The target is a bacterial DUF2384 domain-containing protein.

Target sequence: MDFNPHIMRDIFDKAAALHNGDKDKASEWMTSPNADFNGYAPLNICKPYEGAVKVDQYLTHKLAQKNNR

Starting nanobody, numbered sequentially along the chain: EVQLLESGGGLVQPGGSLRLSCAASGRTDSNYLVGWFRQAPGKGREFVATILTWVDEPYYGDSVKGRFTISRDNSKNTAYLQMNSLRAEDTAVYYCAAATIVRGRVRRPEAYNYWGQGTQVTVSS

The two are predicted to dock like this:
């Protein structure tokens, strides 16, 4: 696995924030098939750095939407 | 390919402690999950604990949270399960498991594509 450790920490922290700090739900989200990623798990998208950037940007957008409620 | 070898099982009295080890060999740099499941007679495999290696985060099953601690030593390619305050219901074969591909929820056995042969833990007075 060639995950970039810095972006992956940011991604996981954002996923947890989206789930109100629930790290179990964040882990489940990262490893579950996701329609917004063509049925792939977000973690699988993150293997190349470019994919990790896409997942990071997705989470940043979702957090902005959640915080603007 | 990854080979997993558990050790540390045995007979212990209720309230006692055991430490399980899982030595990993082969292409261990690809493991994104390393964890433990257990199986009591007549039951399915129950999730015990795992480490998300990409963020070094431990996760626990509800029945063991607060009593068991998972850890790993990357210099030895070894994961540990410290089991404290053991109860009769902890009696089971404990399996080390690893995942090198992303294919499911981390609390489910289907997410893990490598398994050890298991080590018996028996908690009896």
């Amino acid at each position: 696995m060639d995950f970039n450790p810095h972006i992956m920490r940011d991604i996981f922290d954002k996923a947890a924030a989206l789930h109100n700090g629930d790290k179990d739900k964040a882990s489940e989200w990262m490893t579950s098939p996701n329609a917004d990623f063509n049925g792939y798990a977000p973690l699988n998208i993150c293997k190349p750095y470019e994919g990790a950037v896409k997942v990071d940007q997705y989470l940043t957008h979702k957090l902005a939407q959640k915080n603007n409620r | 390919e990854v080979q997993l070898l558990e050790s540390g099982g045995g007979l212990v009295q209720p309230g006692g402690s055991l430490r399980l080890s899982c030595a990993a060999s082969g292409r261990t740099d690809s493991n994104y999950l390393v964890g433990w499941f257990r199986q009591a007679p007549g039951k399915g495999r129950e999730f015990v604990a795992t480490i998300l290696t990409w963020v070094d985060e431990p996760y626990y099953g509800d029945s063991v949270k607060g009593r068991f601690t998972i850890s790993r030593d990357n210099s030895k390619n070894t994961a540990y399960l410290q089991m404290n305050s053991l109860r009769a219901e902890d009696t089971a074969v404990y399996y080390c498991a690893a995942a090198t591909i992303v294919r499911g929820r981390v609390r489910r056995p289907e997410a893990y594509n490598y398994w050890g042969q298991g080590t018996q833990v028996t908690v009896s007075s």

All structures and binding effects here are computed estimates that only experiments could confirm.

## Variant 1: positions 57 and 104

The binder gets arginine in place of Glu57 and alanine in place of Gly104. Glu57, in CDR2, forms salt bridges with target Arg9 and Lys23, while the Gly104 backbone, in CDR3, hydrogen-bonds to target Thr31.

As I read the prediction, the pair is a loss for binding. No reliable pose emerges. Arginine facing positive charges is a plausible cause, though alanine may contribute.

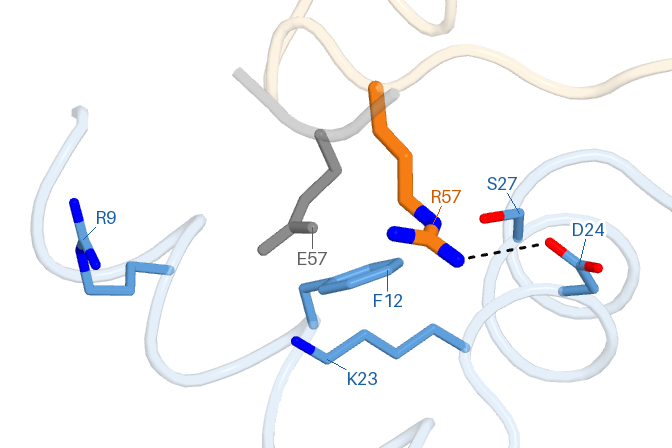
Arginine in place of Glu57 near target Arg9 and Lys23, with the old side chain gray, the new one orange and target residues blue. Dashes in these pictures mark polar contacts in a single prediction; a bond that most other predictions lack is treated as absent in the text.

## Variant 2: positions 103 and 106

CDR3 gets serine in place of Arg103, which has no stable contact, and arginine in place of Val106, which grazes target Ser27 and Thr31.

This binder is predicted to outperform the starting nanobody and becomes the working design. Arg106 forms a salt bridge with target Asp24, Ser103 stays unengaged, and binder Tyr32 gains a hydrogen bond to target Asn44. Either substitution could be responsible.

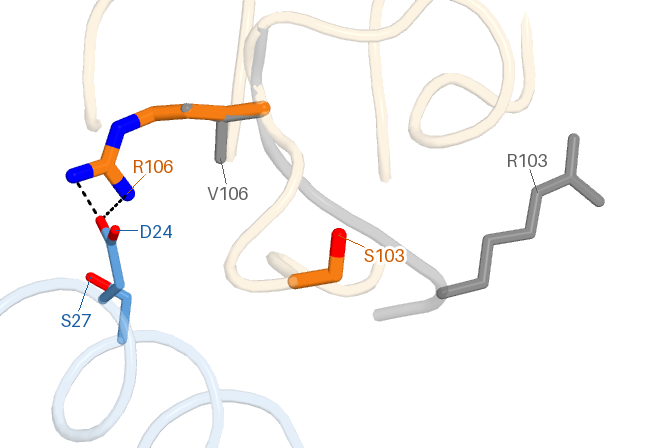
Arginine in place of Val106 and serine in place of Arg103 near target Asp24 and Ser27, with the old binder overlaid on the new pose.

## Variant 3: positions 55 and 57

CDR2 gets aspartate in place of Val55 and phenylalanine in place of Glu57. Val55 lies against target Met8, Arg9 and Phe12, and Glu57 pairs with target Arg9 and Lys23.

Applied to this binder, the pair is predicted to be strongly detrimental. The complex cannot be placed with confidence. Putting charge on a largely nonpolar patch and removing the salt bridges could both hurt.

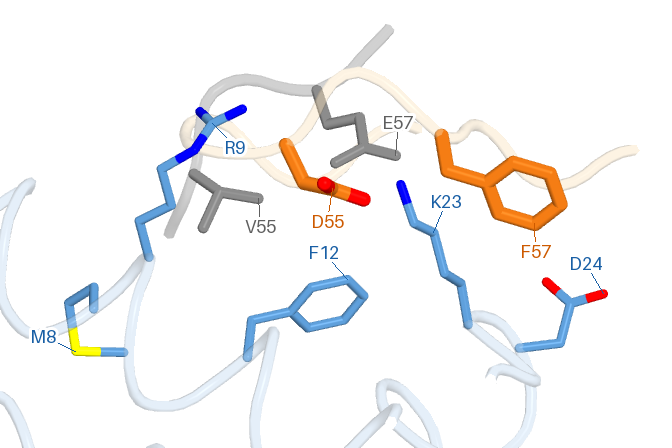
Aspartate in place of Val55 and phenylalanine in place of Glu57, near target Met8, Arg9, Phe12 and Lys23.

## Variant 4: positions 30 and 54

Tyrosine goes in place of both Ser30 and Trp54. Ser30, in CDR1, only brushes target Lys47, whereas Trp54, in CDR2, spreads over target Phe3, Met8, Phe12, Ser27, Thr31 and Leu43.

I read this as a predicted non-event for binding, and the working design stays. Tyr54 keeps only target Phe3, Met8 and Leu43, while Tyr30 rests on target Met1 and hydrogen-bonds to its backbone. That new contact may offset the smaller ring.

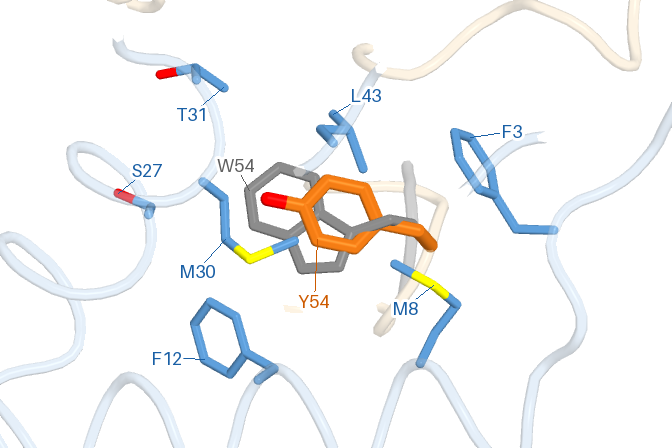
Tyrosine in place of Trp54 among target Phe3, Met8, Phe12 and Leu43.

## Variant 5: positions 54 and 101

The binder gets phenylalanine in place of Trp54, on that same hydrophobic patch, and valine in place of Ile101, a CDR3 residue that skims target Thr31.

The binder bearing both is predicted to underperform the working design. Phe54 loses target Phe12, Ser27 and Thr31, and Val101 holds no lasting contact. Reduced coverage of the patch is the likelier cause, although neither substitution is isolated.

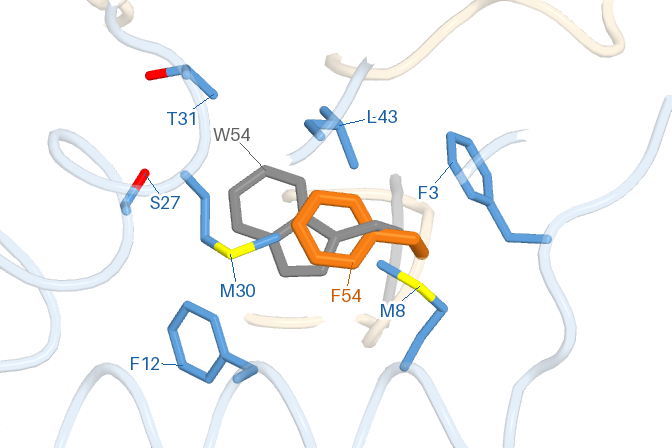
Phenylalanine in place of Trp54 among target Phe3, Met8, Phe12 and Leu43.

## Variant 6: positions 32 and 104

The substitutions are lysine in place of Tyr32 and asparagine in place of Gly104. Tyr32, in CDR1, lies against target Phe3, Thr31 and Leu43 and hydrogen-bonds to Asn44 and Lys47. Gly104 now only grazes target Asp24 and Glu28.

Applied here, the pair is predicted to be neutral and is not kept. Lys32 disengages, and Asn104 merely brushes target Glu28. New hydrogen bonds from binder Pro58 and Tyr59 to target Lys23 may compensate.

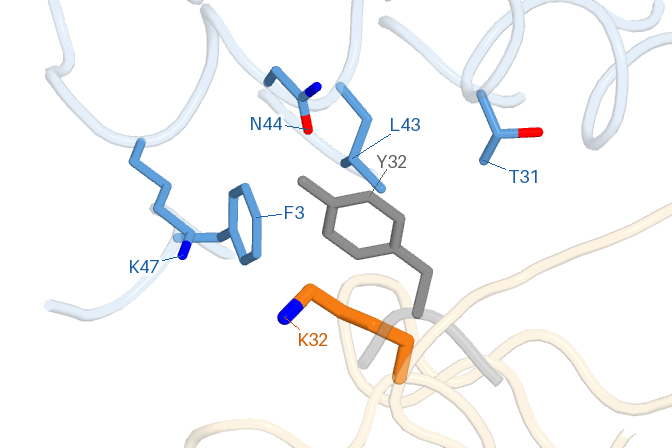
Lysine in place of Tyr32 near target Phe3, Leu43, Asn44 and Lys47.

## Variant 7: position 103

The binder gets threonine in place of Ser103, which has no persistent contact with the target.

By my reading, the computed effect is a non-event, so serine stays. Thr103 only just reaches target Glu28, and the extra methyl group probably has little to rest against.

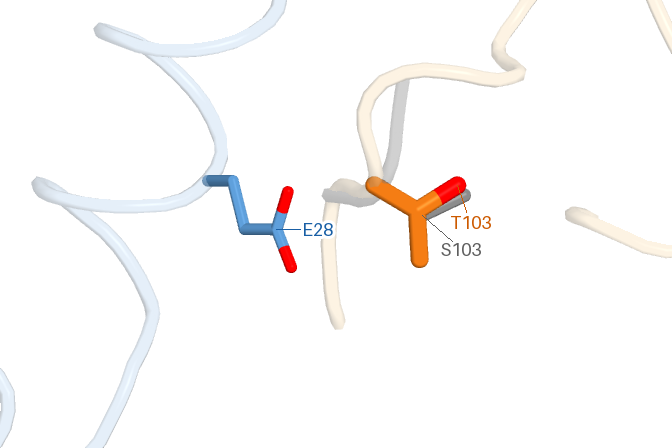
Threonine in place of Ser103 near target Glu28.

## Variant 8: position 106

The binder gets isoleucine in place of Arg106, the salt-bridge partner of target Asp24.

This binder is predicted to outperform the working design by a wide margin, and replaces it. Ile106 only grazes target Ser27, but the pose shifts. Binder Glu57 regains target Phe12 and binder Tyr59 settles against target Lys23, while binder Tyr32 loses its hydrogen bonds. Isoleucine may let CDR2 seat better than arginine does, which suggests that variant 2's gain owes little to its salt bridge.

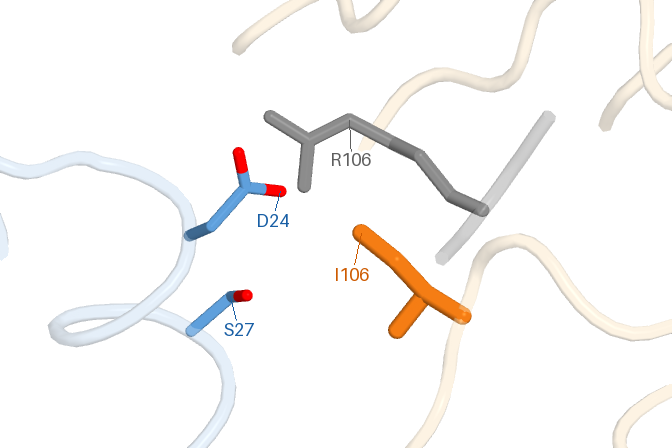
Isoleucine in place of Arg106 near target Asp24 and Ser27.

## Variant 9: positions 101 and 102

CDR3 gets threonine in place of Ile101, now without stable contacts, and isoleucine in place of Val102, which sits against target Thr31 and Asn44.

Applied to this binder, the pair is predicted to be beneficial, and both are carried forward. Ile102 touches target Thr31 and Leu43, while Thr101 stays free. In CDR1, Asp29 gains a backbone hydrogen bond with target Met1, and Tyr32 recovers target Phe3 and Lys47. The longer nonpolar side chain plausibly suits Leu43, but threonine could also help by shaping the loop.

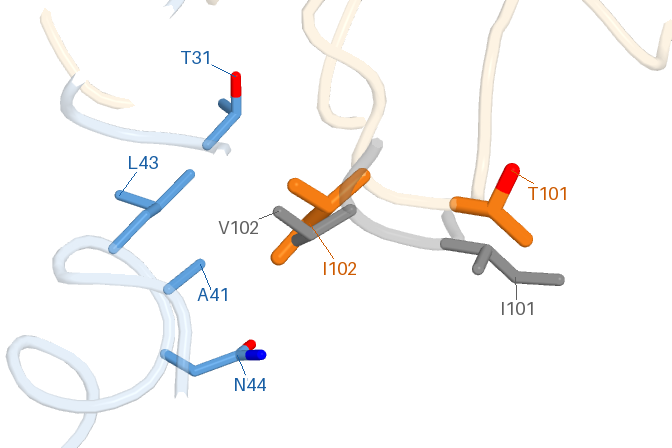
Isoleucine in place of Val102 and threonine in place of Ile101, near target Thr31, Leu43 and Asn44.

## Variant 10: positions 54 and 106

The binder gets phenylalanine in place of Trp54 and arginine in place of Ile106. Trp54 now covers target Phe3, Met8, Phe12, Met30 and Leu43, and Ile106 brushes target Ser27.

The way I see the prediction, this is a large loss for binding. Phe54 gives up target Phe12 and Met30, while Arg106 pairs with target Asp24 again. Variant 8 makes arginine a suspect, and thinner hydrophobic coverage may add to the cost.

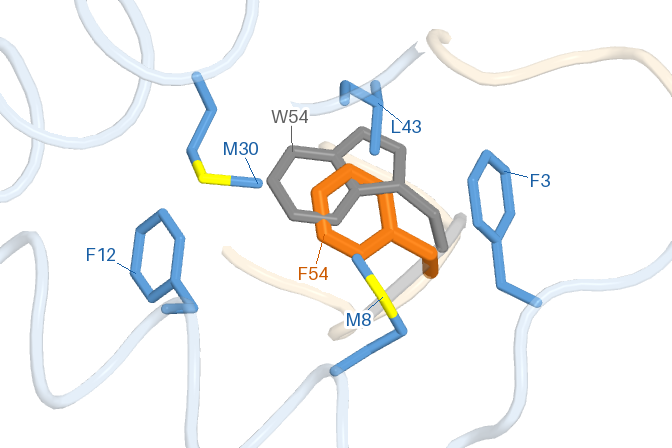
Phenylalanine in place of Trp54 among target Phe3, Met8, Phe12, Met30 and Leu43.

## Variant 11: positions 55 and 102

The binder gets isoleucine in place of Val55 and valine in place of Ile102. Val55 rests on target Arg9 and Phe12, with a backbone hydrogen bond to Arg9. Ile102 meets target Thr31 and Leu43.

The binder bearing both is predicted to fall far short of the working design. Yet Ile55 adds target Met8, and Val102 adds target Ala41 and Asn44. Binder Pro58 loses its hydrogen bond to target Lys23, but the contacts do not explain so large a drop.

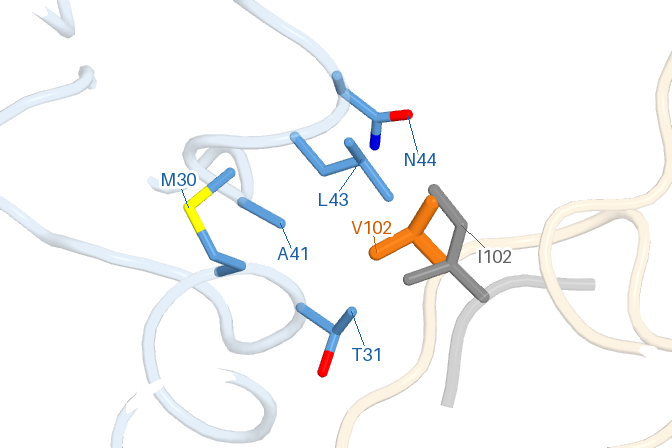
Valine in place of Ile102 near target Thr31, Ala41, Leu43 and Asn44.

## Variant 12: positions 32 and 54

The substitutions are lysine in place of Tyr32 and phenylalanine in place of Trp54. Both original rings touch target Phe3 and Leu43. Tyr32 also hydrogen-bonds to target Lys47, and Trp54 extends to target Met8, Phe12 and Met30.

Applied here, the pair is predicted to be highly detrimental. Lys32 retains only target Leu43, and Phe54 misses target Met30. Weakening the shared patch from both sides is a likely reason.

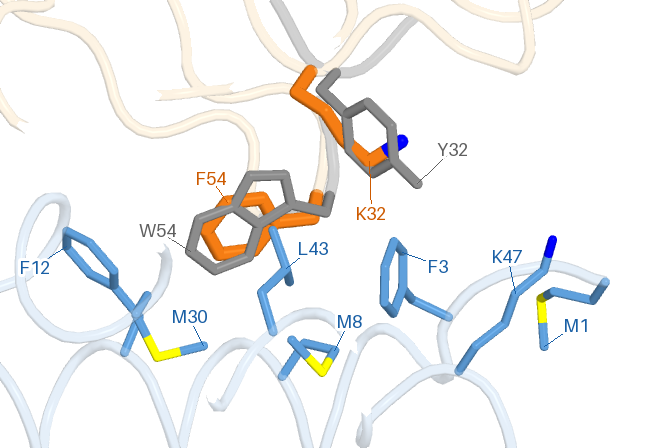
Phenylalanine in place of Trp54 and lysine in place of Tyr32, near target Phe3, Met30, Leu43 and Lys47.

## Variant 13: position 29

CDR1 gets leucine in place of Asp29, whose backbone hydrogen-bonds to that of target Met1.

I read the substitution as a predicted loss for binding. Leu29 makes no stable contact, and binder Pro58 lets go of target Lys23. Since the original bond uses the backbone, aspartate may act indirectly by favoring a suitable loop shape.

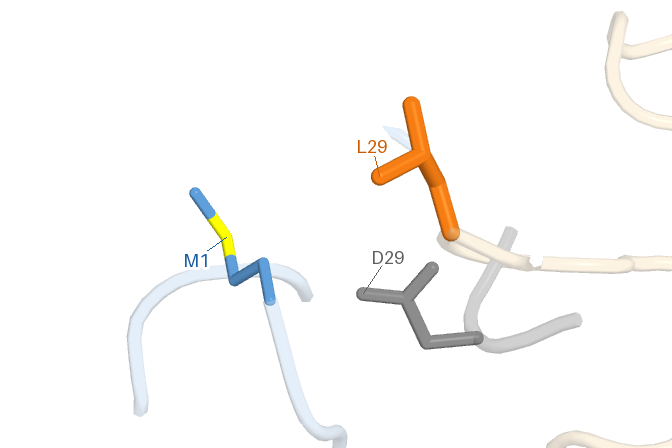
Leucine in place of Asp29 near target Met1.

## Variant 14: positions 54 and 103

The binder gets phenylalanine in place of Trp54, on the hydrophobic patch, and threonine in place of Ser103, which skims target Thr31.

The binder bearing these is predicted to trail the working design. Phe54 again misses target Met30, binder Tyr32 loses target Phe3 and Lys47, and Thr103 touches as lightly as serine. Threonine is predicted to be neutral in variant 7, so suspicion falls on the smaller ring.

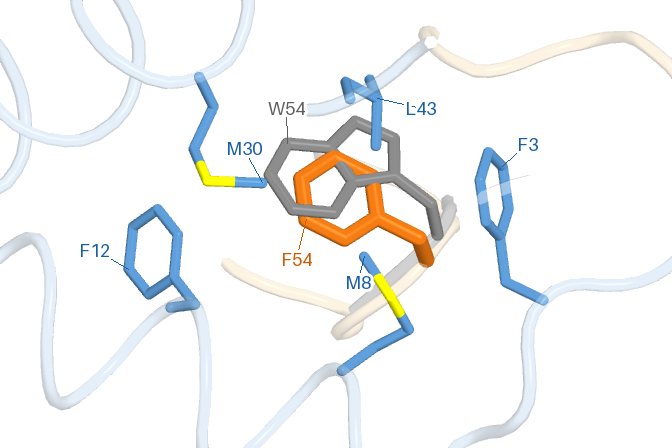
Phenylalanine in place of Trp54 among target Phe3, Met8, Phe12, Met30 and Leu43.

## Variant 15: position 32

The sole substitution is lysine in place of Tyr32, which lies against target Phe3 and Leu43 and hydrogen-bonds to Lys47.

Applied alone, it is predicted to be detrimental. Lys32 keeps the nonpolar contacts but loses the hydrogen bond and may repel target Lys47. Variant 6 tolerates lysine in an earlier design alongside Asn104, so the cost seems to depend on context. The steeper predicted drop in variant 12 points to a separate cost for Phe54.

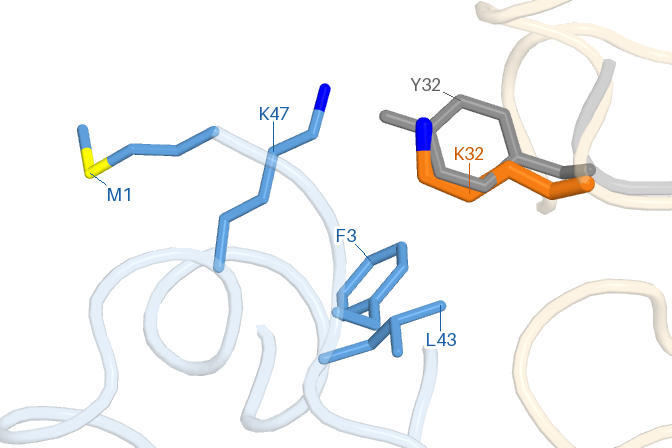
Lysine in place of Tyr32 near target Phe3, Leu43 and Lys47.

## Variant 16: positions 105 and 106

CDR3 gets lysine in place of Arg105, currently unengaged, and arginine in place of Ile106, which grazes target Ser27.

As I see it, the computed result is a large loss for binding. Lys105 stays free, while Arg106 bonds to target Asp24 and Ser27. In CDR1, Asp29 loses target Met1, and Tyr32 loses target Phe3 and Lys47. Arginine is the likelier cause, consistent with variant 8, perhaps because it disturbs how the other loops sit.

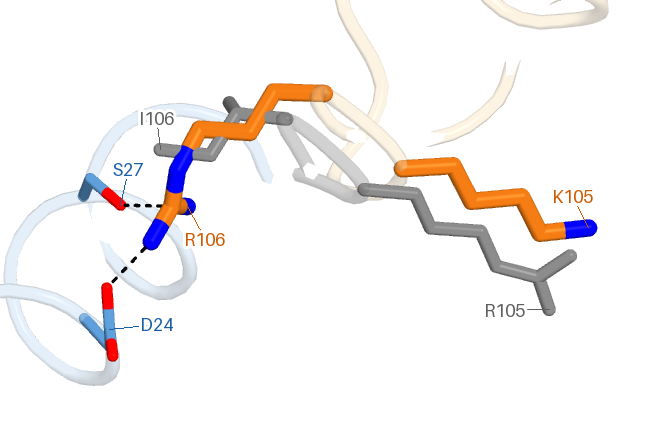
Arginine in place of Ile106 and lysine in place of Arg105, near target Asp24 and Ser27.

## Variant 17: positions 54 and 59

CDR2 gets threonine in place of Trp54, on the hydrophobic patch, and arginine in place of Tyr59. Tyr59 rests on target Lys23 and Asp24 and hydrogen-bonds to the Lys23 backbone.

The binder bearing both is predicted to underperform the working design badly. Thr54 only brushes target Met8 and Leu43, and Arg59 trades the hydrogen bond for a salt bridge with target Asp24. The uncovered patch probably matters most, though both substitutions may contribute.

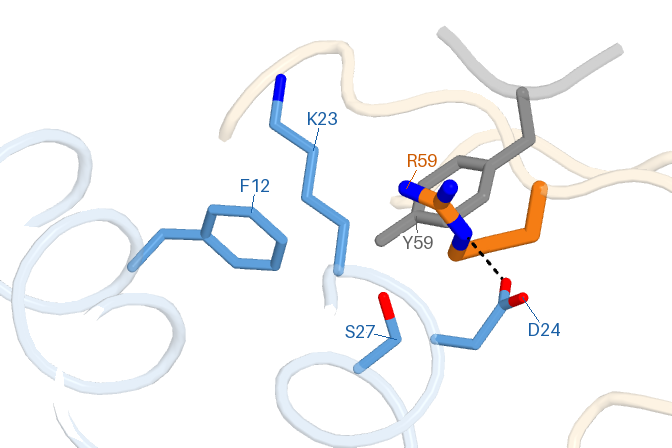
Arginine in place of Tyr59 near target Phe12, Lys23, Asp24 and Ser27.

## The design and its target

The best design is variant 9, which carries Thr101, Ile102, Ser103 and Ile106. It is predicted to bind far better than the starting nanobody, with a confidently modelled interface.

Final sequence: EVQLLESGGGLVQPGGSLRLSCAASGRTDSNYLVGWFRQAPGKGREFVATILTWVDEPYYGDSVKGRFTISRDNSKNTAYLQMNSLRAEDTAVYYCAAATTISGRIRRPEAYNYWGQGTQVTVSS

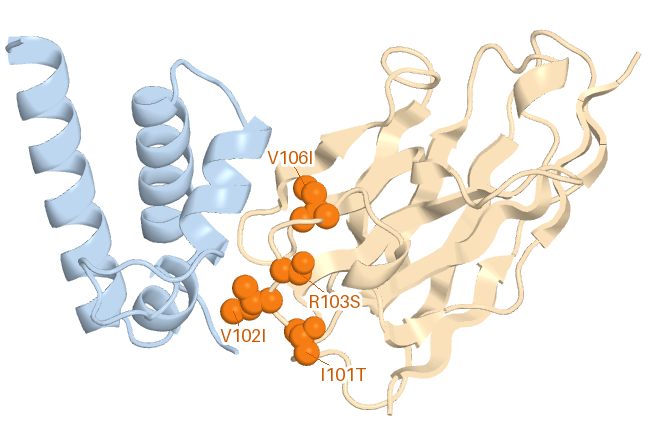
The final complex, with the target pale blue, the binder pale orange and side chains that differ from the start as orange spheres.

The predictions favor broad nonpolar coverage of target Phe3, Met8, Phe12, Met30 and Leu43. Tryptophan at binder position 54 supplies most of it, flanked by Tyr32, Leu52, Val55 and Ile102. They also favor keeping binder Glu57 between target Arg9 and Lys23, binder Tyr59 against target Lys23, and binder Asp29 near target Met1. Binder Arg107 pairs with target Asp24 but is never varied.

At binder position 106 the predictions prefer isoleucine to arginine, despite arginine's salt bridge, while position 103 accepts serine or threonine in the earlier design. They argue against smaller side chains at 54, lysine at 32 and leucine at 29. On evidence from paired substitutions only, they also discourage losing the negative charge at 57 or replacing valine at 55.